# Side-chain replacements in a minibinder against a bacterial DUF5683 domain-containing protein

Target sequence: MLIIFLSLDTLNYKSPKKSVLLSTLIPGGGQFYNEKMLKGFIISSIDISSFSLFLYNTYKYNTTKQENYYWSSISYFIAFFAIKMFSIVDAYIDSKMINAKRSKEKIEKNIKETIY

Starting minibinder: DDDIEKDFQRARLSGIARAVSFVISAIEAALRRASQSGSSSSSPSGRRGRRRFQRILEILKELLKELEEEL

Predicted complex (target, then binder):
């Protein structure tokens, strides 16, 4: 019983450092780690799409030297970096928020039991 | 819980505003670099590309203003 209770407490906490690392390395990784599946799918789709379009336009510019590919490449790289930064910040805040709510709930439970 | 969530949402908006500000700075740097090269300023496709980014800058600056008002 005590082991199950302690396991439930630790399973609900999220490491902000791990969230940041996962979002950095994996599209939407921190959102998935924080169990925010809808956000994770949306962010990962935008991340993958913008990076793929960046690579495509960079290749076309290098082979054709047309300036429209240069500007498109810059556009998608900026979009990729923007969504990546958003994902990292969002994952960090969500982990902190989850942990803060869990800590508050634990403190309120302890106060109730003391008043008993 | 509502108070905790509201405080964290304000922190998130602040982080988003910083990301938008970075994007604005990156676009301005790209436009400045293109102007220095000279080739994009004289070609029709280069002028069209610069106008498109200038419109995007206007939209992003409006977005940043709205984000900062919510803080």
């Amino acid at each position: 019983m005590l082991i199950i209770f302690l396991s439930l407490d630790t399973l609900n906490y999220k490491s902000p450092k791990k969230s940041v690392l996962l979002s950095t390395l994996i599209p939407g990784g921190g959102q998935f780690y924080n169990e925010k599946m809808l956000k994770g799918f949306i962010i990962s789709s935008i991340d993958i799409s913008s990076f793929s379009l960046f690579l495509y336009n960079t290749y076309k510019y290098n082979t054709t030297k047309q300036e429209n590919y240069y500007w498109s490449s810059i556009s998608y790289f900026i979009a990729f970096f923007a969504i990546k930064m958003f994902s990292i910040v969002d994952a960090y805040i969500d982990s902190k928020m989850i942990n803060a709510k869990r800590s508050k709930e634990k403190i309120e439970k302890n106060i109730k039991e003391t008043i008993y | 819980d509502d108070d905790i969530e509201k405080d964290f949402q304000r922190a998130r908006l602040s982080g988003i505003a910083r990301a938008v500000s970075f994007v604005i700075s990156a676009i301005e740097a790209a436009l400045r670099r293109a102007s220095q090269s000279g080739s994009s300023s004289s070609s029709p496709s280069g002028r069209r590309g610069r106008r498109r980014f200038q419109r995007i800058l206007e939209i992003l600056k409006e977005l940043l203003k709205e984000l900062e008002e919510e803080l």

All structures and binding outcomes here are computational predictions, and none was measured in the lab.

## Step 1: A11I and F22V

Together, A11I and F22V weakened predicted binding. In the binder's first helix, Ala11 had only grazed the target's Ile93, while Phe22 lay against its Phe81 and Met85. The variant could not be placed reliably on the target. A small valine may have left that greasy patch uncovered, though Ile11 could share the blame.

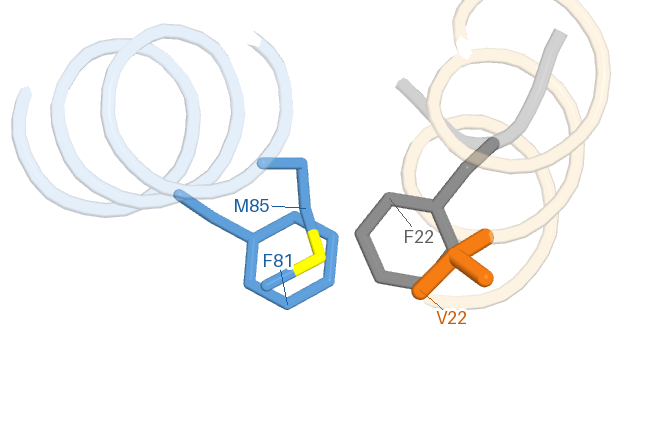
F22V beside the target's Phe81 and Met85, with the old side chain in gray, the new one in orange and target residues in blue. The close-ups each come from a single predicted structure, whose polar contacts are dashed; only those that persist from model to model count as bonds in the text.

## Step 2: R12E and A19E

Predicted affinity fell with R12E and A19E, and no dependable pose emerged. The binder's Arg12 had formed salt bridges with the target's Asp90 and Asp94 and touched Ile93, despite the like charge of nearby Lys39. Glutamate would probably repel those aspartates. At binder position 19, it also put a charge where alanine had met the target's nonpolar Met85.

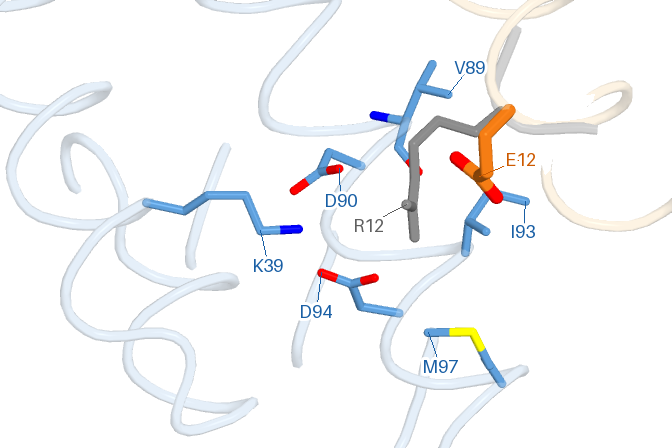
R12E, laid onto the earlier design's pose, near the target's Lys39, Asp90, Ile93 and Asp94.

## Step 3: R12F and A19W

The aromatic pair R12F and A19W was predicted to be harmful, and its placement was uncertain. Phenylalanine could offer the target's Asp90 and Asp94 neither a charge nor a hydrogen bond, and tryptophan may have been too bulky beside its Met85.

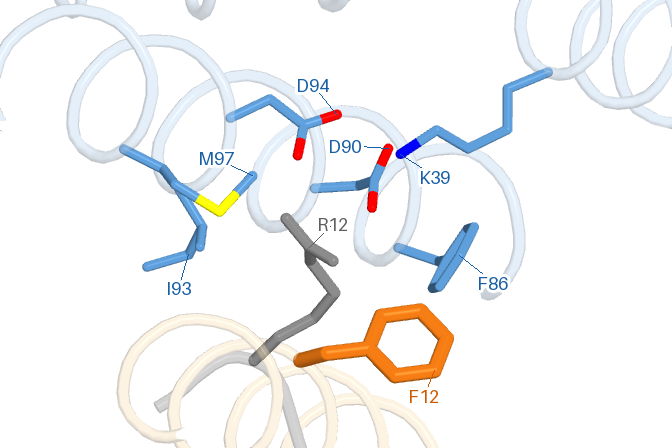
R12F, laid onto the earlier design's pose, near the target's Phe86, Asp90, Ile93 and Asp94.

## Step 4: R12E, I16Y and I27V

With R12E, I16Y and I27V, predicted binding was weaker, so the starting design remained the current lead. The binder's Ile16 had rested on the target's Phe86, and its Ile27 had just brushed Ile78. Without a trustworthy pose the new contacts were unknown, but an acid facing the target's aspartates was again a plausible cause.

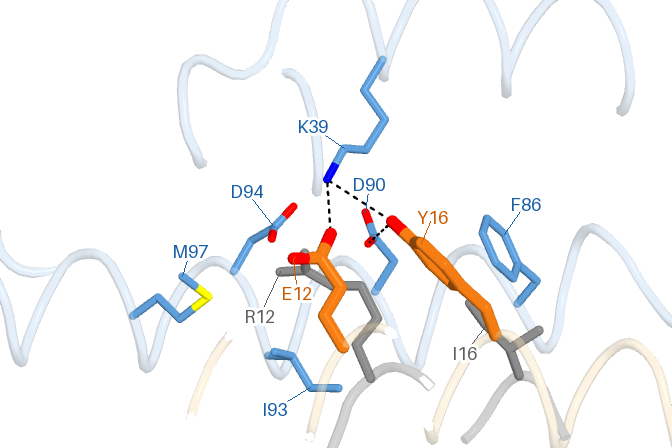
R12E and I16Y with the target's Phe86, Asp90, Ile93 and Asp94.

## Step 5: A11E and S40L

A11E and S40L were predicted to strengthen binding, and both were carried forward in the current lead. The binder's Glu11 settled against the target's Ile93, which alanine had hardly reached. In the binder's second helix, Ser40 had skimmed the target's Glu67, whereas Leu40 packed against Glu67 and Tyr70. Both longer side chains seem to have filled gaps.

Elsewhere, the binder's Ile4 and Glu5 gained packing against the target's Ala100 and Lys101, respectively, and its Ser45 hydrogen-bonded to Glu67.

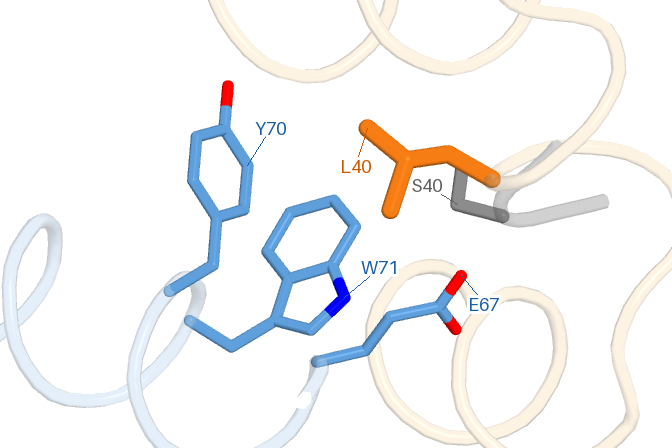
S40L beside the target's Glu67, Tyr70 and Trp71.

## Step 6: R12Y and A19I

Predicted affinity rose sharply with R12Y and A19I, and this variant became the current lead. The binder's Tyr12 traded arginine's salt bridges for hydrogen bonds to the same target residues, Asp90 and Asp94, while packing on Asp90 and Ile93. Tyrosine has the hydroxyl that phenylalanine lacks, and no positive charge to oppose the target's Lys39.

The binder's Ile19 extended alanine's contact with the target's Met85 to Ala82 and Phe86, suggesting a site suited to a medium-sized hydrophobic residue. Other contacts shifted too: the binder's Leu31 met the target's Trp71, and its Ile16 left Phe86. Neither replacement was tested alone, so the gain belonged to the pair.

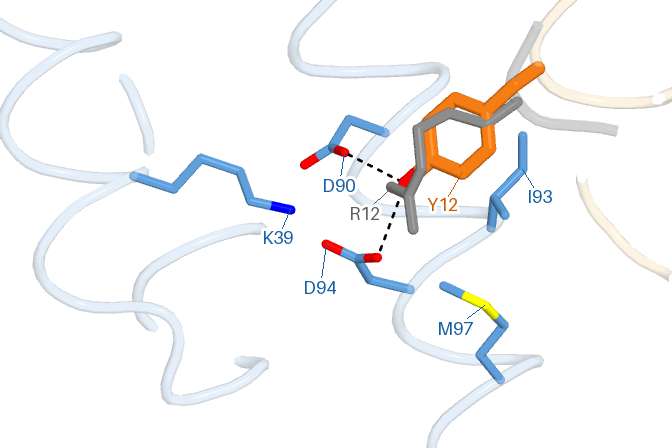
R12Y among the target's Lys39, Asp90, Ile93 and Asp94.

## Step 7: I16L and R33H

I16L and R33H were predicted to be harmless but brought no gain, and were not kept. Neither isoleucine nor leucine at binder position 16 touched the target consistently. The binder's His33 preserved arginine's packing on the target's Tyr70 and added a hydrogen bond to it, with no evident benefit.

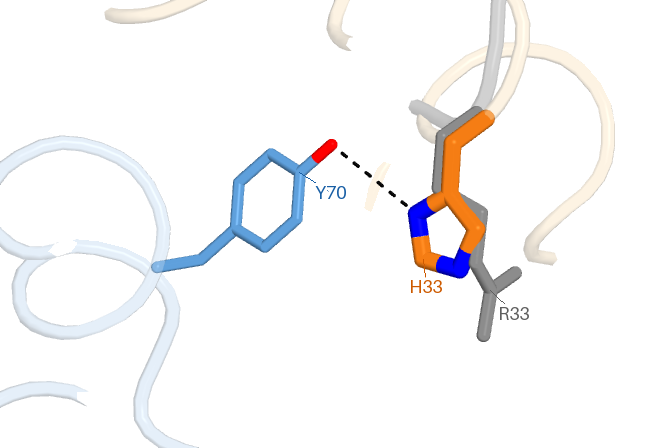
R33H next to the target's Tyr70.

## Step 8: E5L, F8D and L40Q

Predicted binding was far weaker after E5L, F8D and L40Q, and the binder had no convincing pose. Its Glu5 had touched the target's Met97 and paired with Lys101, its Phe8 had covered Ile93, Lys96 and Met97, and its Leu40 had leaned on Glu67 and Tyr70. Removing a salt-bridging acid while making two hydrophobic contact residues polar probably undermined both ends of the interface.

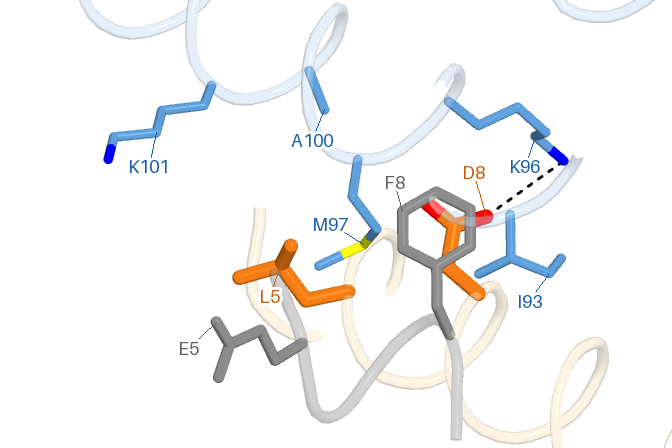
F8D and E5L near the target's Ile93, Lys96, Met97 and Lys101.

## Step 9: D1H and R32A

D1H and R32A lowered predicted affinity. Asp1, at the binder's tip, had touched the target's Lys101, but histidine found no lasting contact. Binder position 32 had no steady partner before or after. The binder's Ile4 also left the target's Ala100 and Lys101, and its Glu5 lost the salt bridge, so the terminal acid may have helped hold this end near the lysine.

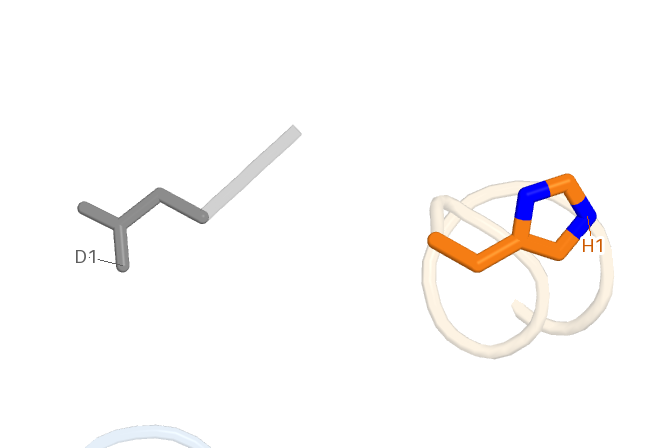
D1H, with the old binder laid onto the new pose and no target residue close enough to draw.

## Step 10: D1G, I4T and A26E

The combination of D1G, I4T and A26E was predicted to be very harmful. The binder's Asp1 had touched the target's Lys101, and its Ile4 had lain against Ala100, Lys101 and Lys104. Neither smaller replacement stayed in contact. The binder's Glu26 still met the target's Ile78, as alanine had, but brought a charge to a nonpolar surface.

The binder also lost the Glu5 salt bridge and Tyr12's hydrogen bond to the target's Asp94. New packing on the target's Phe86 apparently could not compensate.

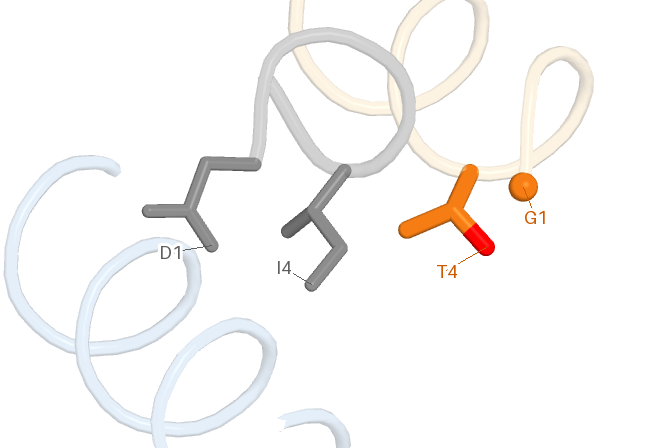
I4T and D1G, with the old binder laid onto the new pose and no target residue near enough to show.

## Step 11: E5I, A26I and A34L

E5I, A26I and A34L were predicted to weaken binding greatly. Unlike glutamate, the binder's Ile5 held neither the target's Met97 nor its Lys101. The binder's Ile26 kept the target's Ile78 and added Phe77, while Leu34 met Trp71 as alanine had. The extra bulk may have nudged the helix out of place, since the binder's Ile4 also lost packing and its Tyr12 lost the bond to the target's Asp94.

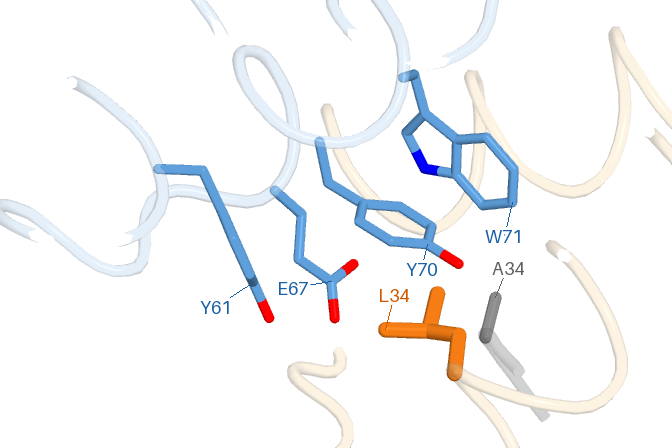
A34L near the target's Tyr61, Glu67, Tyr70 and Trp71.

## Step 12: D1H and S39P

Predicted affinity dropped with D1H and S39P. The binder's His1 gave up aspartate's contact with the target's Lys101 and only brushed Lys104. Pro39, in the binder's second helix, grazed the target's Glu67 as serine had. The same Ile4 packing and Glu5 salt bridge vanished as in step 9, which pointed toward the shared D1H, although proline can also strain a helix.

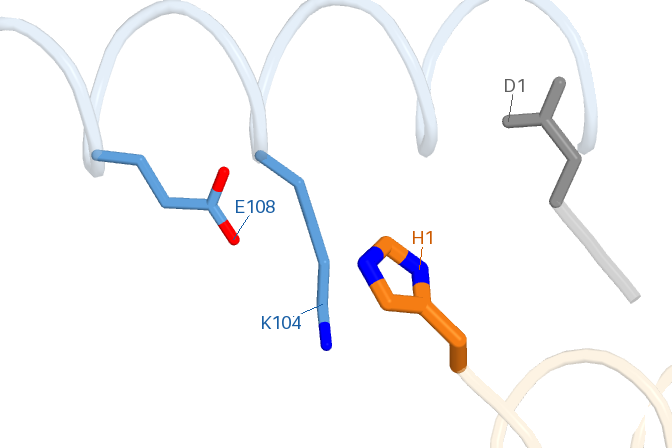
D1H near the target's Lys104 and Glu108, with the old binder laid onto the new pose.

## Step 13: F8A and A30Q

F8A and A30Q made predicted binding much weaker. The binder's Ala8 retained the target's Met97 but lost Ile93 and Lys96, probably leaving a hollow where the ring had been. At binder position 30, glutamine kept alanine's packing on the target's Ile74 and still hydrogen-bonded to Tyr70. Nearby, the binder's Leu31 and Phe53 lost the target's Trp71 and Ile74, respectively, so either site could have contributed.

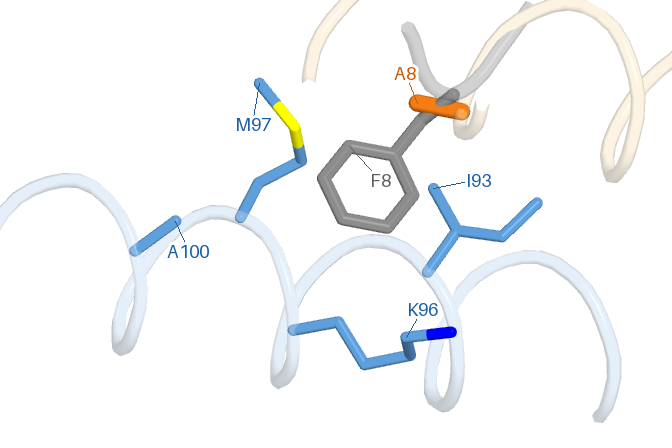
F8A facing the target's Ile93, Lys96, Met97 and Ala100.

## Step 14: E11T and F53H

A steep fall in predicted affinity followed E11T and F53H, and the pose was unreliable. The binder's Glu11 had packed on the target's Ile93 and formed a salt bridge with Lys96, which threonine cannot do. Phe53, in the binder's third helix, had covered the target's Trp71 and Ile74, a surface likely less suited to polar histidine.

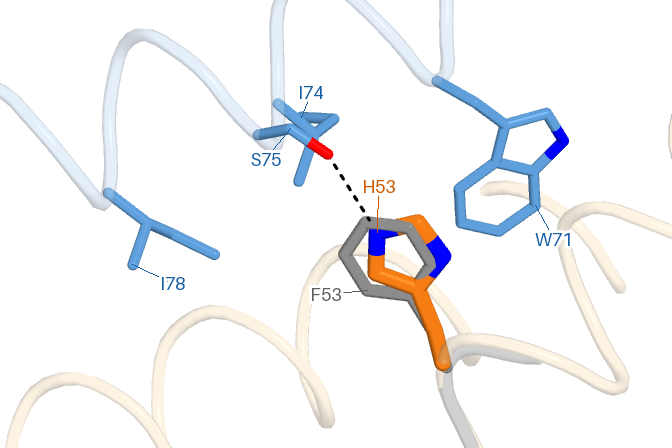
F53H beside the target's Trp71, Ile74, Ser75 and Ile78.

## Step 15: R18G, A30T and G49N

R18G, A30T and G49N were predicted to be helpful, and all passed into the current lead. Binder position 18 made only glancing contact with the target's Met85 as either residue. The binder's Thr30 lacked alanine's backbone hydrogen bond to the target's Tyr70 but packed on Trp71 as well as Ile74. Asn49, in the binder's third helix, also lay against Trp71, which glycine had scarcely touched. A closer fit around that ring may explain the gain, even though the binder's Leu31 lost contact with it.

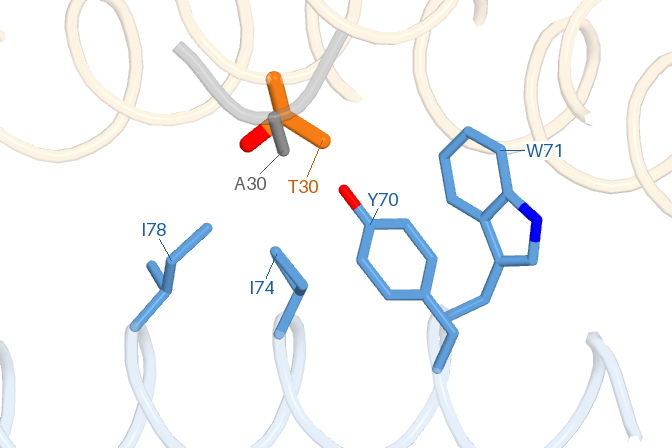
A30T among the target's Tyr70, Trp71, Ile74 and Ile78.

## Step 16: F8Q and R48P

F8Q and R48P were predicted to weaken binding severely, leaving no credible pose. The binder's Phe8 had spanned the target's Ile93, Lys96, Met97 and Ala100, a largely nonpolar bed that probably suited glutamine poorly. The binder's Arg48 had only skimmed the target's Asn68, but proline there could have distorted the third helix.

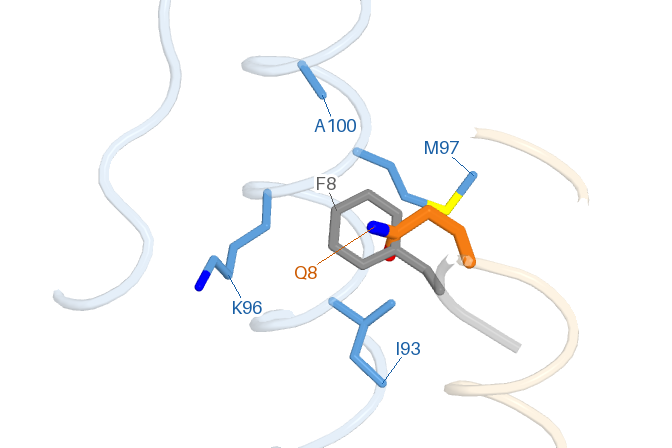
F8Q near the target's Ile93, Lys96, Met97 and Ala100.

## Step 17: E5Q and F8L

Predicted binding was essentially unchanged by E5Q and F8L, so the current lead stood. The binder's Gln5 lost the salt bridge to the target's Lys101 and barely reached Met97. Its Leu8 kept the target's Lys96 and Met97 but not Ile93 or Ala100, and its Ile4 lost its contacts. New packing of the binder's Tyr12 on the target's Phe86 and Val89, and of Ile16 on Phe86, may have offset these losses.

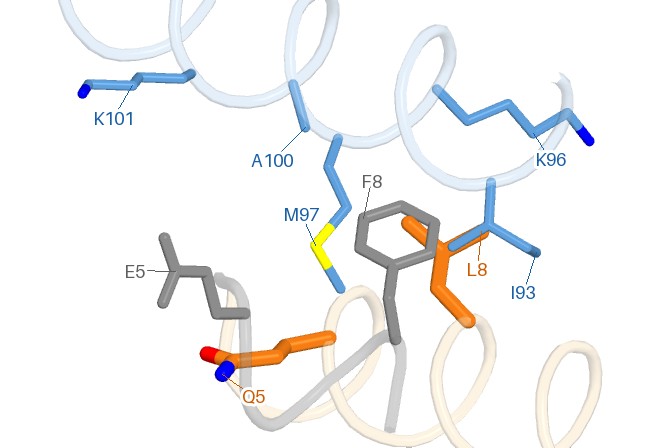
F8L and E5Q with the target's Ile93, Lys96, Met97, Ala100 and Lys101.

## The final design

The best design came from step 15 and carried A11E, R12Y, R18G, A19I, A30T, S40L and G49N. Its predicted binding was far stronger than the starting design's, with a confidently modelled interface.

Final sequence: DDDIEKDFQREYLSGIAGIVSFVISAIEATLRRASQSGSLSSSPSGRRNRRRFQRILEILKELLKELEEEL

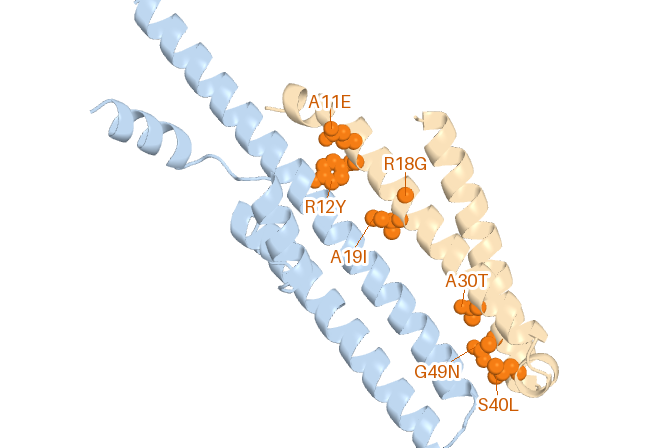
The whole final complex, with the target in pale blue, the binder in pale orange and side chains that differ from the start as orange spheres.

## What this target wants

The predictions favored a long binder helix laid along a mostly hydrophobic stripe of the target, although replacements always came in groups, so single-position preferences are inferences.

At one end, binder position 8 suited a sizeable hydrophobic residue, phenylalanine or possibly leucine, against the target's Lys96 and Met97. Binder Ile4 and acids at positions 1, 5 and 11 complemented the lysine-rich surroundings, though step 17 showed that the Ile4 packing and Glu5 salt bridge could be lost without a predicted penalty.

In the middle, the favored binder had Tyr12 hydrogen-bonding to the target's Asp90 and Asp94, with Ile19, Phe22, Val23 and Ala26 covering the stretch from Ile78 to Phe86. At the far end, the binder's Thr30, Ala34, Asn49, Arg50 and Phe53 surrounded the target's Trp71, and its Leu40 rested on Glu67 and Tyr70.

The predictions argued against binder variants with an acid at 12, 19 or 26, a tiny or polar residue at 8, histidine at 1 or 53, valine at 22, extra bulk at 26 and 34, or proline at 39 or 48.